Minibinder design against a bacterial COQ10 START domain protein

The target is a bacterial protein annotated as coenzyme Q-binding protein COQ10 START domain-containing, and the sequence here may be one domain of it. Its site combines a largely hydrophobic helical stretch with a neighbouring patch of strand and loop. The binder has 84 residues and three helices. All structures and outcomes here are computed predictions, with no experimental check.

Target sequence: MRRLATCESLIAAPTSAVMAVIGDLERHWELLGPLVTVARLERDTNGHPVGAELVVRGPCGSRRRVRTRVESVDARSLVGLAVAGRSGAPTRVRVRWRVEPAPSPGTTRVQLEIAAVELRAFDRTLVLLGGRRLLQRIAAHAVAALAATVDADEGARNPRAVTPRARRWR

Starting binder: MSLRDAFKRFLRLFKRVADVLAANDEDVDPALARELQRAHRNFLRRLRRHLRAEPGSPAAREGREAMRGYAHLIEHGVDPFDLN

Predicted structure:
Amino acid sequence: MRRLATCESLIAAPTSAVMAVIGDLERHWELLGPLVTVARLERDTNGHPVGAELVVRGPCGSRRRVRTRVESVDARSLVGLAVAGRSGAPTRVRVRWRVEPAPSPGTTRVQLEIAAVELRAFDRTLVLLGGRRLLQRIAAHAVAALAATVDADEGARNPRAVTPRARRWR
Amino acid sequence: MSLRDAFKRFLRLFKRVADVLAANDEDVDPALARELQRAHRNFLRRLRRHLRAEPGSPAAREGREAMRGYAHLIEHGVDPFDLN
């Protein structure tokens, strides 16, 4: 099984506005809270963020450290690779954001997908215990937080406009 | 069944499932997976009950010890207790 979680939504904003939020790597991983804390941003030699160290909260106060890095960014997508566990054969999960224009003018369809590239037996066992549900909750929150952030940014740039509400597709 | 016994049962089943998955790229027997899931839910139910006990009580202290053991398992993937 490769897909662990997916969430889609419609956002009443152009794709460039949506991608501006997704691609703002200073704030990108903050979209994932409240179950995820950004412990630190990882930066290249020029000081630009390229990844983050995250703490993911699970049941009963359990916490897991995950390192993530951006693999690619273009006008319509951002792909990150998250790594957890010991260095020899770590678990690797790919996180993919995709945006595309929706049929309604000025509207963007957003998809967030979390897929396993490699799962250690330990992490496959955790998936059996509800790890998929946890990831789905994180994905749903991230998409909702994106919509809220885009609405706030568009409202600040255009204060006379009615701030649109995001719509969820299934 | 005590909280410690519930945790030990959960951990034994966790290790068994993890060992099967490590040795085989296929899914585990559904019956074994359900046993693990039940043991996990039972442990968590008992843990929550202990954590709600009077602060400072032996039950609450036992609950915090079990909670730390569970968190250690999740964080590090190692047995926080020697069961053998």

The target's helical stretch runs from Ala121 to Leu129, and its strand-and-loop patch from Pro59 to Arg64. Each candidate is a single binder edit, made on the running best and compared with it. The starting binder is the first running best.

1. Leu36Met is predicted to bind much more weakly. Leu36, in the binder's second helix, packs against target Leu129, whereas the methionine version has no reliable placement on the target. Methionine is also hydrophobic, but it is longer and more flexible, which suggests that the shape of leucine matters here. The edit is dropped.

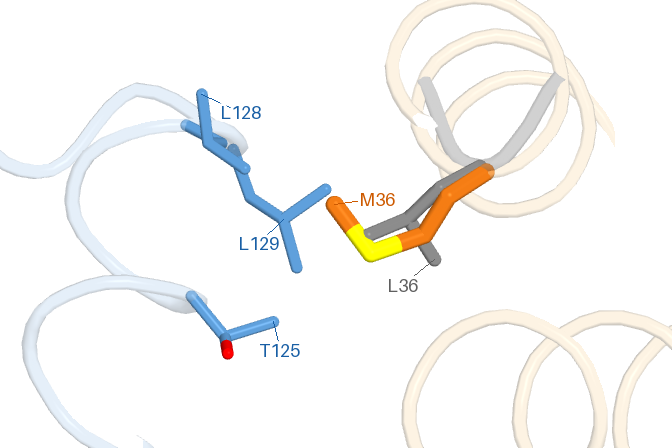
Leu36Met overlaid on the earlier pose near target Thr125, Leu128 and Leu129, with the old side chain in gray, the new one in orange and target residues in blue. Each close-up shows one of several predicted models, with close polar atoms joined by dashes; the text goes by what most predictions agree on, which may be fewer bonds.

2. Gly77Phe leaves predicted binding essentially unchanged. Gly77, in the loop after the binder's third helix, only grazes target Phe122, and the new ring packs against it. Binder Leu21 also picks up target Thr125, and binder Asp25 gains a backbone hydrogen bond to target Arg124. There appears to be room for a ring, but the added contacts bring no clear benefit, so glycine stays.

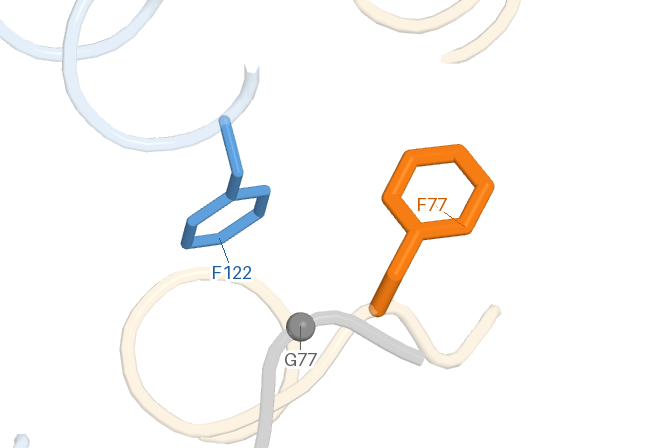
Gly77Phe beside target Phe122.

3. With Phe14Tyr, predicted binding is sharply reduced. Phe14, in the binder's first helix, lies against target Phe122, Thr125, Leu126 and Leu129, and with tyrosine the complex is no longer modelled with confidence. The added hydroxyl probably lacks space or a polar partner in this mostly hydrophobic patch. Phenylalanine is kept.

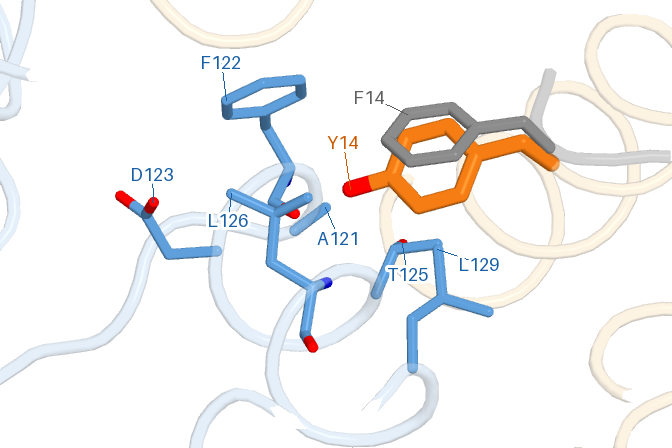
Phe14Tyr overlaid on the earlier pose among target Phe122, Thr125, Leu126 and Leu129.

4. Gln37Asp makes little difference to predicted binding. Gln37, in the binder's second helix, hydrogen-bonds to the backbone of target Leu128, while the shorter aspartate holds no lasting contact. Elsewhere, binder Leu21, Asp25 and Ile74 gain contacts with target Thr125, Arg124 and Pro59, respectively. The glutamine's bond seems dispensable, or else these gains offset its loss. The running best does not change.

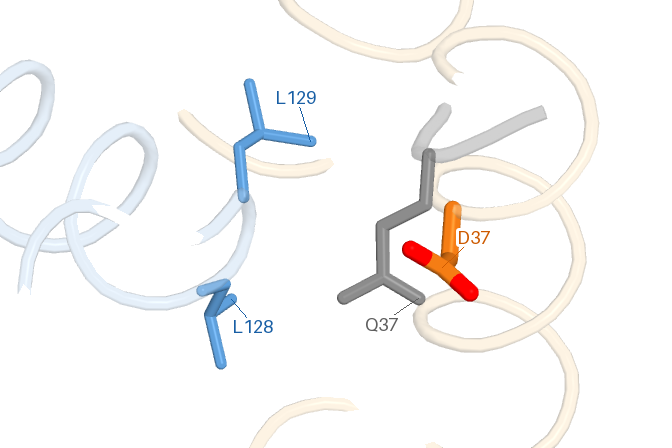
Gln37Asp near target Leu128 and Leu129.

5. Phe14Trp is predicted to bind far more weakly. The phenylalanine's packing on target Phe122, Thr125, Leu126 and Leu129 gives way to an uncertain binding arrangement. Tryptophan, like tyrosine, adds both bulk and a polar group, so the two results suggest a snug, nonpolar fit that aromatic character alone does not satisfy. Phe14 stays.

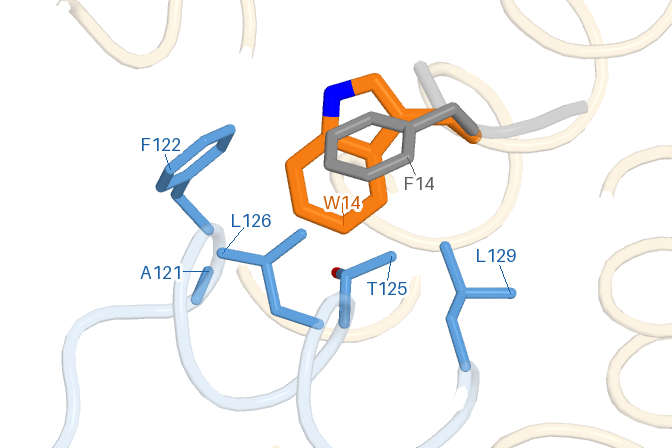
Phe14Trp overlaid on the earlier pose among target Phe122, Thr125, Leu126 and Leu129.

6. For Leu21Ile, predicted binding is about the same. Leu21, late in the binder's first helix, packs on target Ala121 and Arg124 and makes a backbone hydrogen bond to that arginine. Isoleucine keeps both packing contacts but loses the bond. A hydrophobic side chain of this size seems sufficient with either branching pattern. The edit is not carried forward.

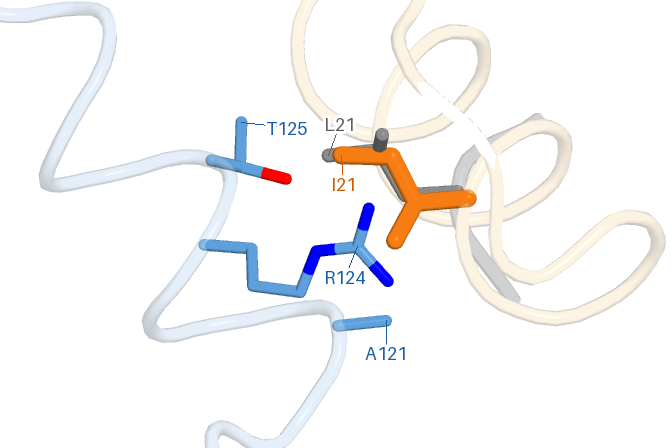
Leu21Ile next to target Ala121, Arg124 and Thr125.

7. Ile74His brings a large reduction in predicted binding. Ile74, in the binder's third helix, rests on target Ser62 and Arg64, and the histidine version finds no dependable position. Although these target residues are polar, their carbon atoms offer a packing surface, which a branched aliphatic side chain may cover better than a flat, polar ring. Isoleucine is retained.

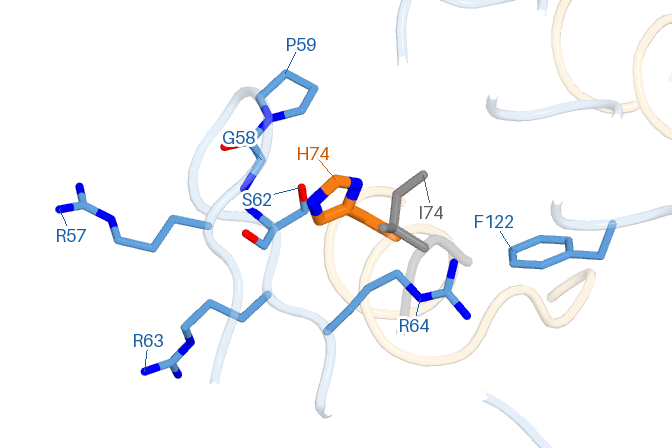
Ile74His overlaid on the earlier pose near target Pro59, Ser62, Arg63 and Arg64.

8. Gly77Pro is predicted to bind much more weakly. The binder's glycine makes only glancing contact with target Phe122, yet proline leaves the whole placement in doubt. Since phenylalanine is tolerated here, the likelier problem is the backbone: proline restricts its angles and lacks the amide hydrogen that could help close off the third helix. The edit is discarded.

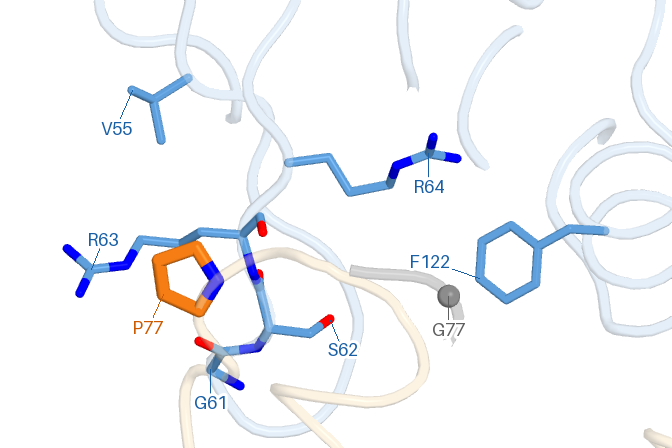
Gly77Pro overlaid on the earlier pose near target Ser62, Arg63, Arg64 and Phe122.

9. Predicted binding drops steeply with Leu36Val. Binder Leu36 reaches target Leu129, but no trustworthy complex emerges with valine, which is shorter and less suited to a helix. With methionine also unfavorable, the position appears to need leucine's particular length and branching, perhaps for the binder's own packing as well. Leucine stays.

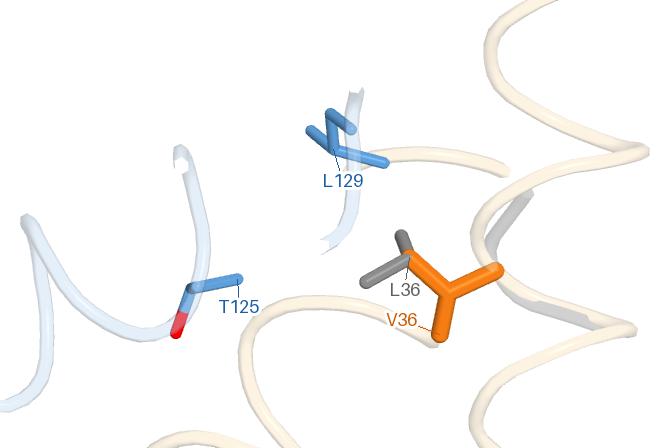
Leu36Val overlaid on the earlier pose near target Thr125 and Leu129.

10. With Leu44Gln, the binder is predicted to bind far more weakly. Leu44, in its second helix, just brushes target Cys60, and the glutamine version has no well-defined docking position. So small a contact does not explain the loss. The leucine may help hold the binder's helices together, a job poorly suited to a polar amide. The edit is set aside.

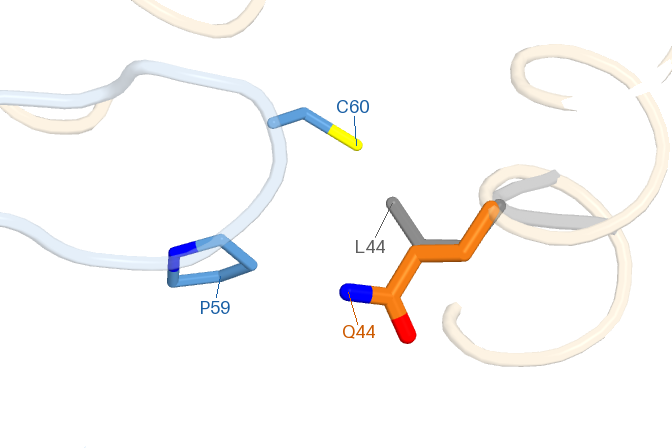
Leu44Gln overlaid on the earlier pose near target Pro59 and Cys60.

11. His40Phe greatly reduces predicted binding. His40, in the binder's second helix, packs on target Leu129, while the phenylalanine version cannot be placed with confidence. A hydrophobic ring might seem a natural partner for leucine, but it is larger than histidine and cannot hydrogen-bond, and either difference could be responsible. Histidine is kept.

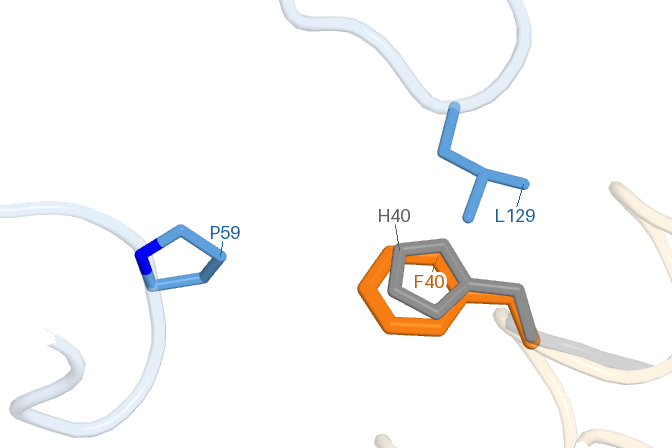
His40Phe overlaid on the earlier pose near target Pro59 and Leu129.

12. Ala18Glu is predicted to bind more tightly. Ala18, in the binder's first helix, makes only marginal contact with target Ala121 and Thr125. Glutamate packs on target Ala121 and Phe122, and the binder shifts on the site. No salt bridge appears for the new residue, so the gain may come from its longer carbon chain, the adjusted seating, or both. This candidate becomes the running best.

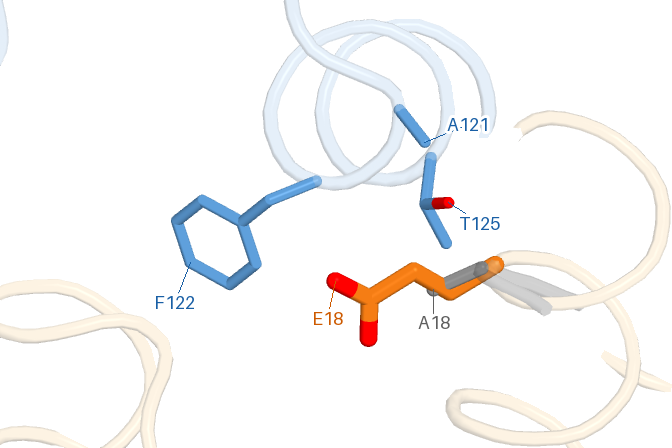
Ala18Glu beside target Ala121, Phe122 and Thr125.

13. For Tyr70Phe, predicted binding is heavily reduced. Tyr70, in the binder's third helix, packs on target Pro59 and Cys60, and without its hydroxyl the model settles on no reliable arrangement. The contacts do not explain this, as the tyrosine shows no hydrogen bond to the target. Its hydroxyl might instead help position the ring within the binder. Tyrosine stays.

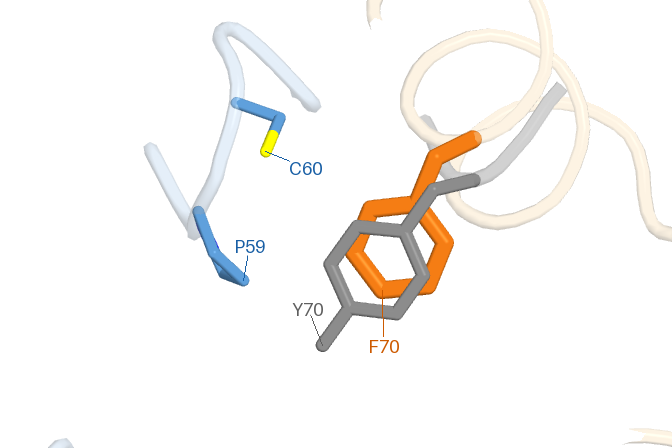
Tyr70Phe overlaid on the earlier pose beside target Pro59 and Cys60.

14. Predicted binding is improved by Pro80Ala. The position lies in the binder's C-terminal loop, and neither residue makes a steady contact with the target. The binder shifts again, and its Glu26 loses a backbone hydrogen bond to target Arg124. Direct contacts do not account for the gain, though a less constrained loop may let the helices seat better. The running best now carries Ala18Glu/Pro80Ala.

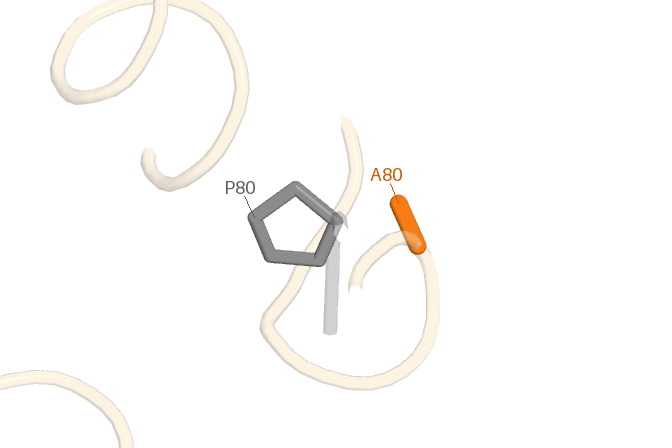
Pro80Ala, with no target residue close enough to be drawn.

15. Ile74Met is predicted to bind more weakly. Binder Ile74 packs on target Ser62 and Arg64, whereas methionine keeps Ser62 and trades Arg64 for Leu126. Binder Asn24 also gains a backbone hydrogen bond to target Arg124. The loss is milder than with histidine, though on a different background, and both results suggest that a compact, branched side chain sits best on this strand. The edit is dropped.

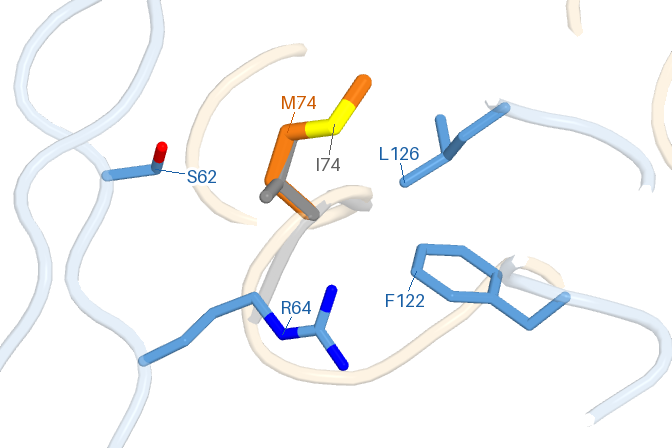
Ile74Met among target Ser62, Arg64, Phe122 and Leu126.

16. With His40Asp, predicted binding is effectively unchanged. Aspartate packs on target Leu129 as histidine does. Binder Glu26 regains its backbone hydrogen bond to target Arg124, and binder Ile74 adds a contact with target Pro59. Taken with the phenylalanine result, this suggests that the position needs no ring and suits a polar side chain of modest size. The running best keeps histidine.

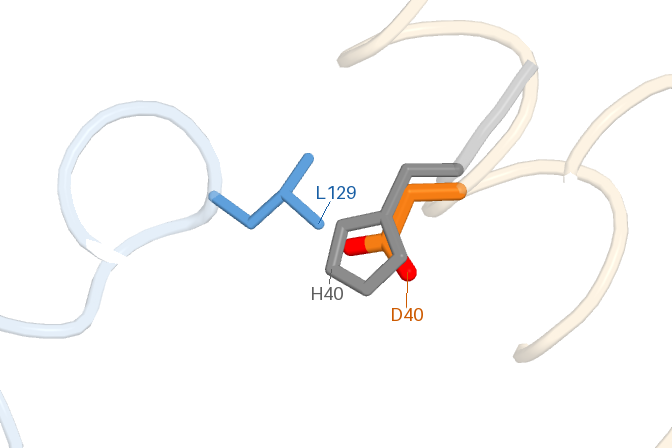
His40Asp next to target Leu129.

17. Glu75His reduces predicted binding. In the running best, Glu75 of the binder's third helix packs on target Ser62 and Arg63 and hydrogen-bonds to the Arg63 backbone. Histidine only skims target Arg63 and Arg86, and binder Ala71 loses its contact with target Cys60. New backbone hydrogen bonds from binder Asn24 and Glu26 to target Arg124 do not make up the difference. Glutamate's reach and negative charge probably suit this arginine-rich surface better, and it is retained.

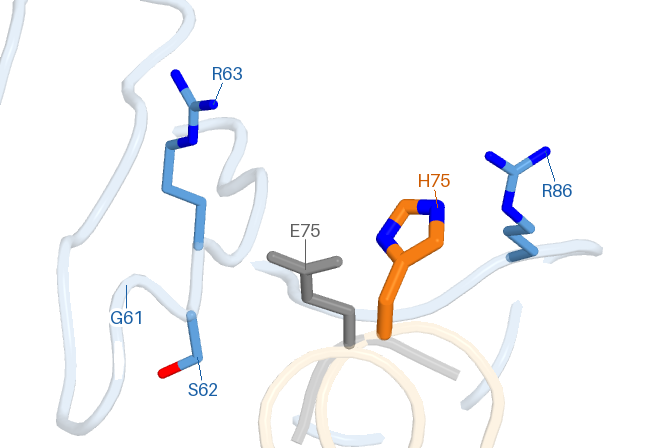
Glu75His near target Ser62, Arg63 and Arg86.

The overall best design is Ala18Glu/Pro80Ala. It is predicted to bind much more tightly than the starting binder, and its interface is modelled with confidence.

Final binder: MSLRDAFKRFLRLFKRVEDVLAANDEDVDPALARELQRAHRNFLRRLRRHLRAEPGSPAAREGREAMRGYAHLIEHGVDAFDLN

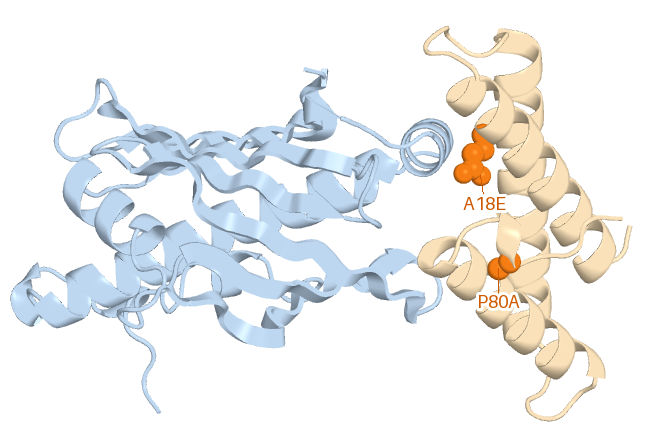
The final complex, with the target in pale blue, the binder in pale orange and the side chains that differ from the start as orange spheres.

Against the target's helical stretch, the predictions favor closely fitted hydrophobic side chains. Binder Phe14 is central, with Phe10 and Leu36 on target Leu129 and Val17 on target Thr125, although Phe10 and Val17 are not varied here. Binder position 21 accepts leucine or isoleucine, and position 40 accepts histidine or aspartate. At the edge, binder Glu18 is favored over alanine for reaching target Ala121 and Phe122, and binder Asp25 forms a salt bridge with target Arg124. The hydrogen bond from binder Gln37 appears optional.

Against the strand-and-loop patch, the predictions favor binder Tyr70 on target Pro59 and Cys60, the branched Ile74 on target Ser62 and Arg64, and the acidic Glu75 at the target's Arg63 backbone. Binder Met67 and Ala71 complete this face. Away from the main contacts, leucine is preferred at binder position 44 and alanine at 80.

The predictions disfavor larger rings at binder positions 14 and 40, methionine or valine at 36, glutamine at 44, loss of the hydroxyl at 70, histidine or methionine at 74, histidine at 75 and proline at 77. Extra backbone hydrogen bonds to target Arg124 are a poor guide, since they appear in candidates whose predicted binding is unchanged or reduced.